Editing an antibody against a GNAT family acetyltransferase

The target was a GNAT family acetyltransferase from Bacillota: MEDNMESIHESKNKFYIGVNEDEPIGLLNYHIEKDNLVIEHVYVTKALRGQELGVKLVERAVTYARENKLKIISNCSYADKVLTENNVYQDVL

The starting antibody Fv, with its heavy chain (HC) and light chain (LC) each numbered sequentially, was: VH: QVQLVQSGAEVKKPGASVKVSCKAFGYTFTSNFIHWVRQAPGQGLEWVGWINPKNGRTKYAQKFQGRVTMTRDTSISTAYMELSRLRSDDTAVYYCARDVGGEGHRIFDVWGQGTMVTVSS VL: DIQMTQSPSSVSASVGDRVTIACRASQDISDYLNWYQQRPGKAPQLLIYAADSLESGVPSRFSGSGSGTDFTLTINSLQPEDFATYYCQQSRLIPLTFGGGTKLEIK

Every structure and effect described here was predicted by computer, and none was measured.

The first step, HC G102L, was predicted to be harmless, with no real gain either. The glycine in this CDR-H3 position only grazed target Y78, and so did the leucine, whose extra hydrophobic surface found little to cover. Hydrogen bonds appeared from HC D99 to target S77 and from LC Y32 to the backbone of target V42, but the parent sequence stayed as it was.

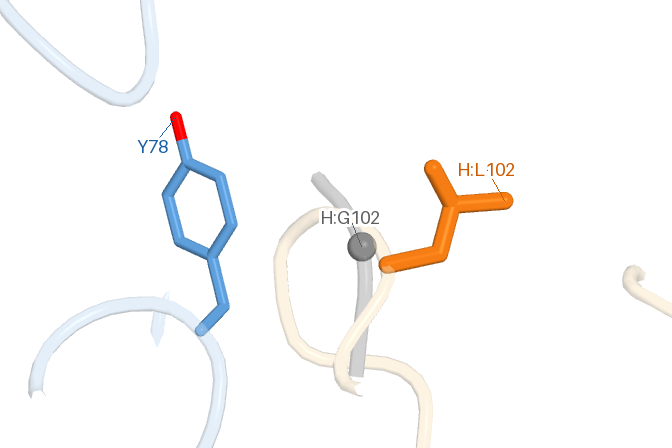
HC G102L near target Y78, with the old side chain in gray, the new one in orange and the target in blue. Each close-up shows one of several predicted models, with close polar atoms joined by dashes; the discussion ignores those that don't recur across predictions.

HC H105G, further along CDR-H3, was predicted to be helpful and entered the parent sequence. The histidine had brushed target H41, V42 and R49, while the glycine made no lasting contact. Nearby, HC E103 now rested against target G54, and HC D99 hydrogen bonded to target S77. Removing a bulky, poorly engaged side chain may have let the loop settle more comfortably.

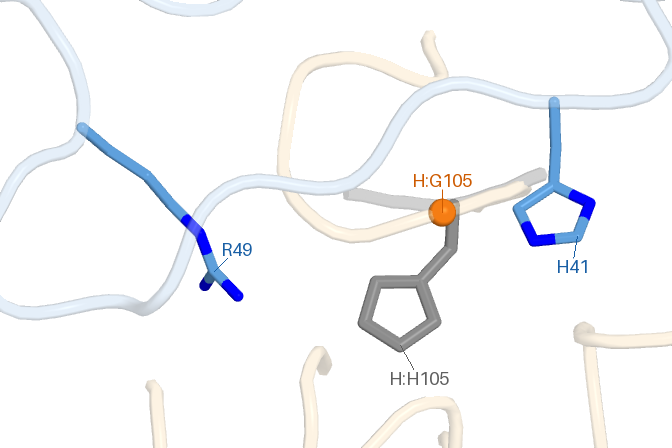
HC H105G with target H41 and R49.

The prediction for HC E103D + LC S53K was harmful, and the pair was dropped. In CDR-H3, the glutamate had lain against target V44, R49, G54 and Y78 and hydrogen bonded to the backbone of G50 and G54. Aspartate, one carbon shorter, kept G50, R49 and Y78 but lost V44 and G54. In CDR-L2, serine and lysine alike only skimmed target K46. Reduced reach at HC 103 seemed the likelier cause, although neither edit was tried alone.

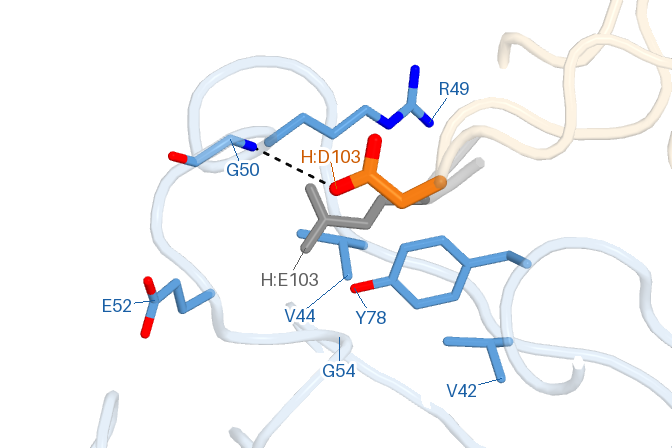
HC E103D among target V44, R49, G50, G54 and Y78.

HC G102K + LC A50R came out as harmless in the prediction, leaving the parent sequence unchanged. The lysine stayed at the fringe of target Y78. In CDR-L2, where alanine had scarcely reached target R49, arginine leaned on Y43 and K46 and bonded to the backbone of V44. It also brought positive charge close to R49, and HC E103 lost its bonds to target G50 and G54, so gains and losses may have cancelled.

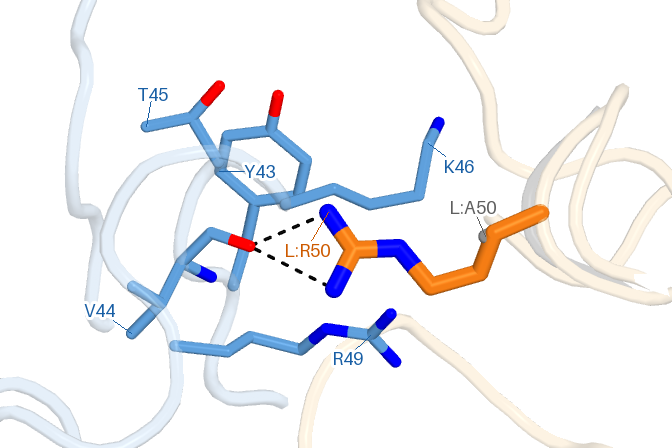
LC A50R beside target Y43, V44, K46 and R49.

HC E103S was predicted to be very harmful and was discarded. Serine preserved the backbone pairing with target V44 and the packing against V44 and Y78, but gave up R49 and the hydrogen bonds to G50 and G54. HC D99 also lost its bond to target S77. Backbone NH groups make good partners for a carboxylate, and this pocket appeared to need one on a side chain as long as glutamate's.

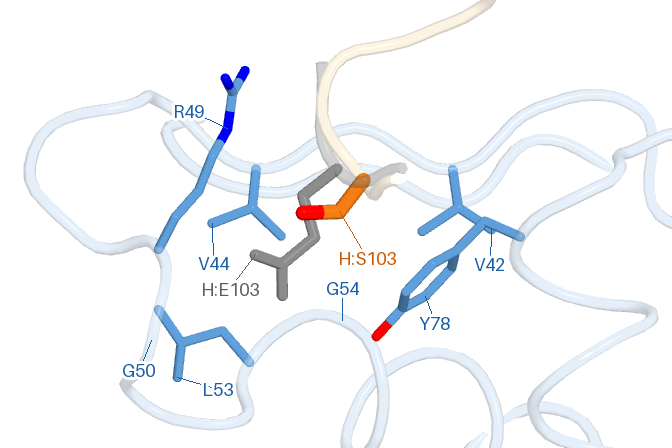
HC E103S among target V44, R49, G50, G54 and Y78.

In CDR-L3, LC R92L was predicted to be harmless. Leucine nestled against target H41, which arginine had only brushed, but the closer fit brought no clear advantage and the edit was not kept.

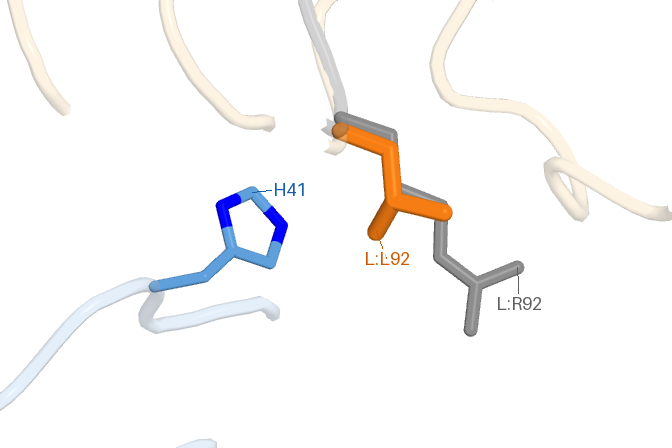
LC R92L next to target H41.

HC V100P had a helpful predicted effect and joined the parent sequence. Valine had made no consistent contact from this CDR-H3 position, whereas the proline backbone hydrogen bonded to target S77 and K81. The backbones of HC F33 and HC D99 also bonded to S77, the latter replacing a side-chain bond, and HC R57 reached the backbone of target S74. LC D31 lost its salt bridge with target R49. Proline restricts backbone motion, so it may have held the loop in a shape suited to this surface.

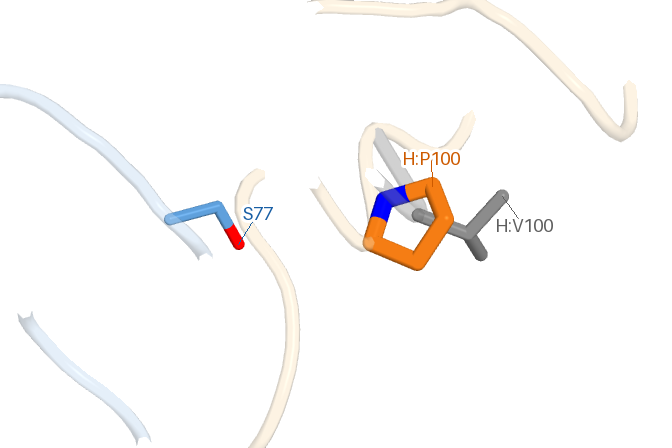
HC V100P next to target S77.

LC S91F, in CDR-L3, was predicted to make little difference and was left behind. Like serine, phenylalanine hardly met target H41. The antibody shifted on the target, gaining contacts such as a salt bridge from HC E103 to target R49 while losing several hydrogen bonds from the previous step.

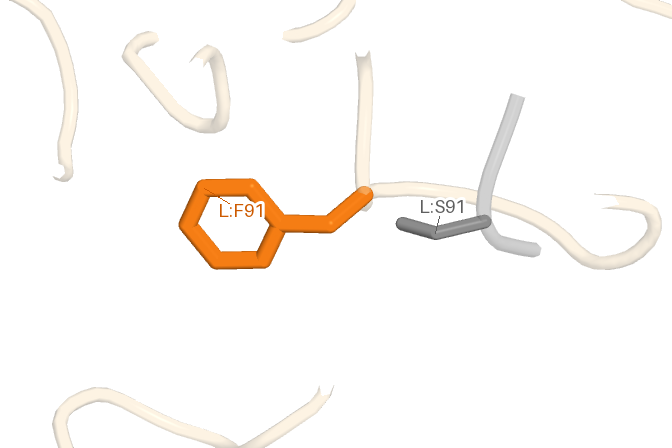
A close view of LC S91F.

With HC R57F, the predicted effect was severely harmful, so the arginine stayed. From CDR-H2 it had pressed against target I73 and hydrogen bonded to N75 and the backbone of S74. Phenylalanine retained only the I73 contact, and LC R92 lost a backbone bond to target H41. The site apparently needed arginine's polar tip as well as its hydrocarbon stem.

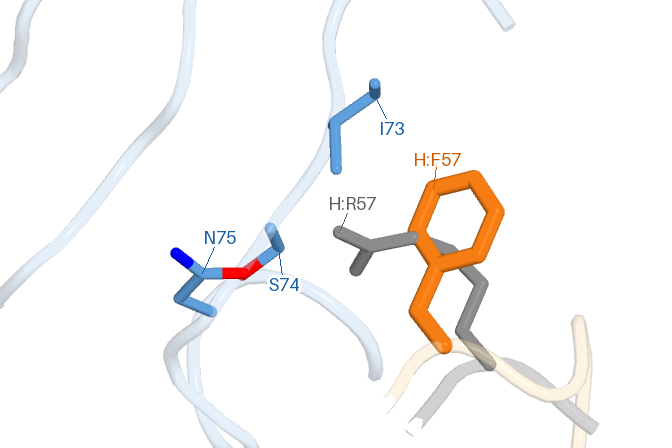
HC R57F with target I73, S74 and N75.

HC G104D + LC R92Q was predicted to be harmless and did not displace the parent sequence. The CDR-H3 aspartate turned a glancing contact with target R49 into a salt bridge, and the glutamine lay against target H41 where arginine had made a backbone hydrogen bond. Elsewhere, HC F33 lost contacts with target N75 and S77, and HC K54 lost its bond to target T84. Gains at one end of the interface seemed to be paid for at the other.

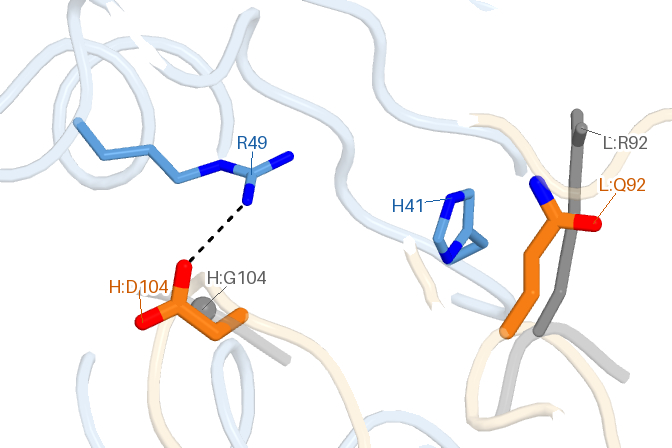
HC G104D + LC R92Q with target H41 and R49, the old binder overlaid on the new pose.

HC R106H was predicted to be strongly harmful and was rejected. This CDR-H3 arginine had spanned two stretches of the target, bonding to the backbones of E40 and N75 and forming a salt bridge with E40. Histidine, shorter and usually uncharged, bonded to target S77 instead. It probably lacked both the reach and the charge to stand in.

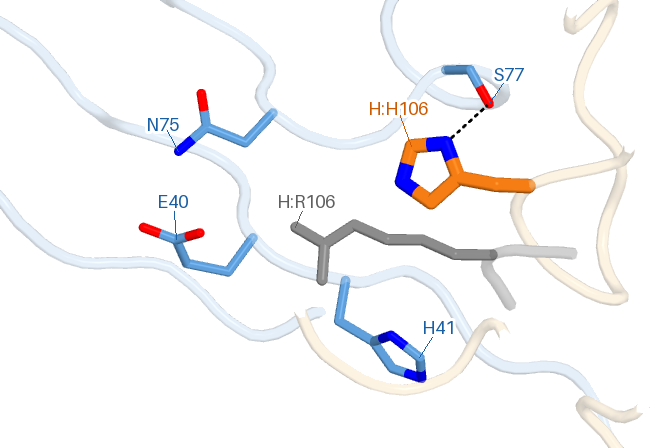
HC R106H with target E40, H41, N75 and S77.

For HC G105L + LC Y32W the prediction was very harmful, and neither edit was retained. Leucine merely swapped glycine's faint contact with target V42 for one with R49. In CDR-L1, tyrosine had sat against both target H41 and Y43, while tryptophan kept only Y43. Hydrogen bonds to target S74 and S77 also disappeared. Renewed bulk at HC 105 or the larger ring at LC 32 could have been responsible, and this step could not separate them.

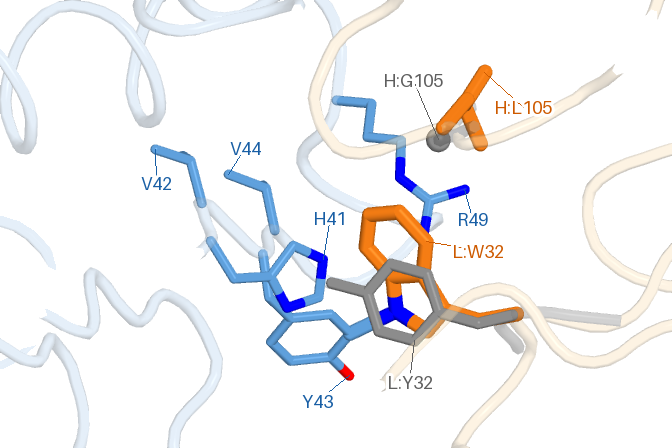
HC G105L + LC Y32W with target H41, V42, Y43 and R49, the old binder overlaid on the new pose.

HC N32D + LC S91V was predicted to be very helpful, and both edits passed into the parent sequence. In CDR-H1, asparagine had hovered near target S77 and K81, and the similarly sized but negative aspartate formed a salt bridge with K81. The valine remained as marginal to target H41 as serine had been. The new charge pair offered the most visible explanation, but the edits came together, so a contribution from valine could not be excluded.

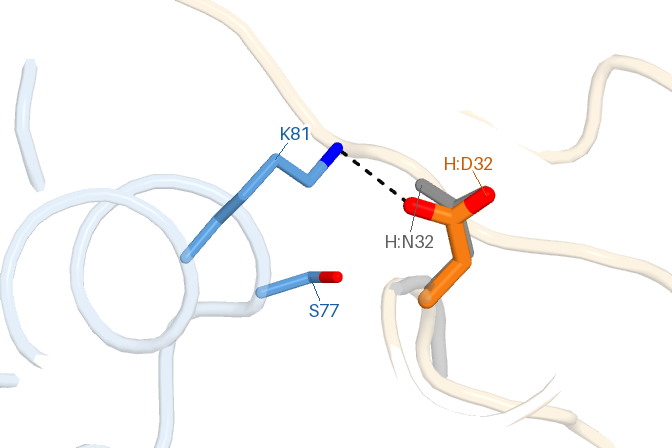
HC N32D with target S77 and K81.

HC S31D + LC Y32H was harmful by prediction and was set aside. This CDR-H1 aspartate formed no salt bridge, staying as loosely placed near target S77 and K81 as the serine. Histidine at LC 32 kept target H41 but lost Y43, the reverse of tryptophan. Tyrosine may have been the right size to cover both rings, though each replacement came with a second edit.

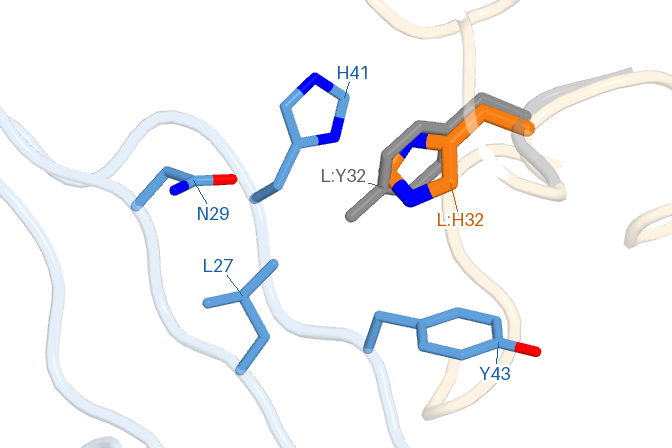
LC Y32H with target L27, N29, H41 and Y43.

HC G101E was predicted to be highly harmful and was not adopted. Glutamate pressed against target S77 and Y78, which the CDR-H3 glycine had only skirted, and the antibody moved. Some new contacts formed, but HC D32 lost its salt bridge with target K81, and HC F33 came away from target N75 and C76. There was probably no room for so large a side chain in the original arrangement.

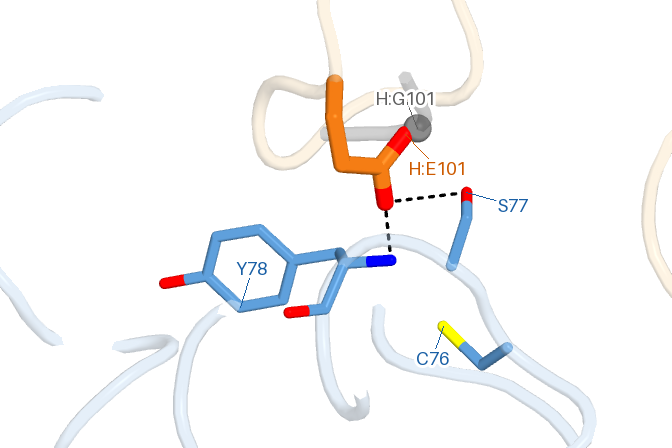
HC G101E with target C76, S77 and Y78.

LC D52S was predicted to be harmless, and the parent sequence stood. Both residues bonded to target K46 through the CDR-L2 backbone, which may explain why the side chain mattered little.

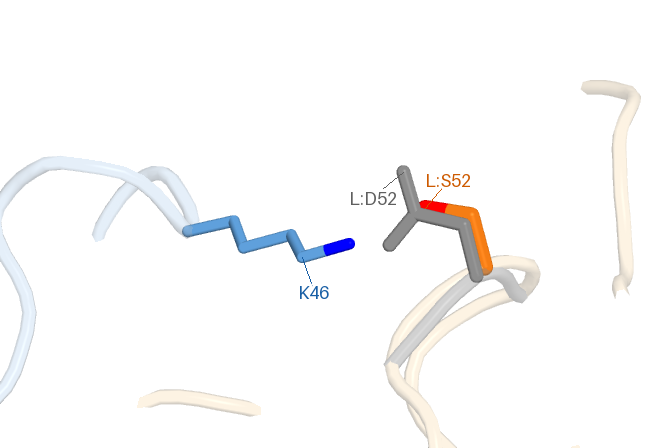
LC D52S beside target K46.

The best design overall carried HC N32D + HC V100P + HC H105G + LC S91V. It was predicted to be far better than the start, with a confidently modelled interface.

Its sequence was: VH: QVQLVQSGAEVKKPGASVKVSCKAFGYTFTSDFIHWVRQAPGQGLEWVGWINPKNGRTKYAQKFQGRVTMTRDTSISTAYMELSRLRSDDTAVYYCARDPGGEGGRIFDVWGQGTMVTVSS VL: DIQMTQSPSSVSASVGDRVTIACRASQDISDYLNWYQQRPGKAPQLLIYAADSLESGVPSRFSGSGSGTDFTLTINSLQPEDFATYYCQQVRLIPLTFGGGTKLEIK

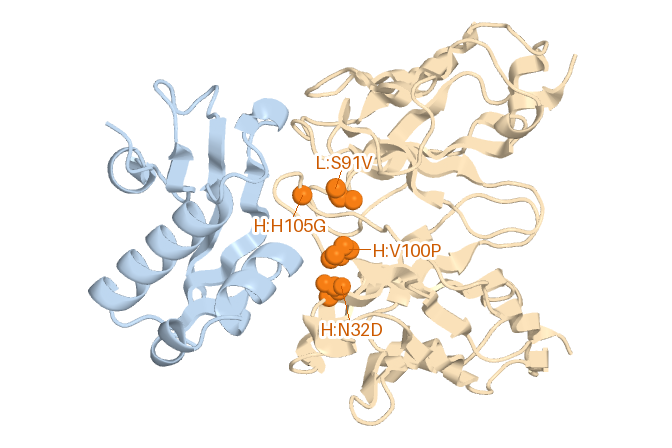
The whole final complex, with the target in pale blue, the binder in pale orange and side chains that differ from the start as orange spheres.

Against this target, the predictions favored long, charged side chains that reached its backbone: glutamate at HC 103 for target G50 and G54, arginine at HC 57 for target S74, and arginine at HC 106 for target E40 and N75. The best design also set HC D32 against target K81 and LC Y32 across target H41 and Y43, although the evidence for both came from paired edits. HC F33, W50, N52 and K54, which were never varied, covered the patch around target N75 and D80.

Within CDR-H3, the predictions preferred proline at HC 100 and glycine at HC 101 and HC 105, while HC 102, LC 52 and LC 92 tolerated the changes tried. They argued against shortening the charged anchors, replacing them with rings, or adding bulk at HC 101 and HC 105, and extra contacts alone were no guarantee of a better design.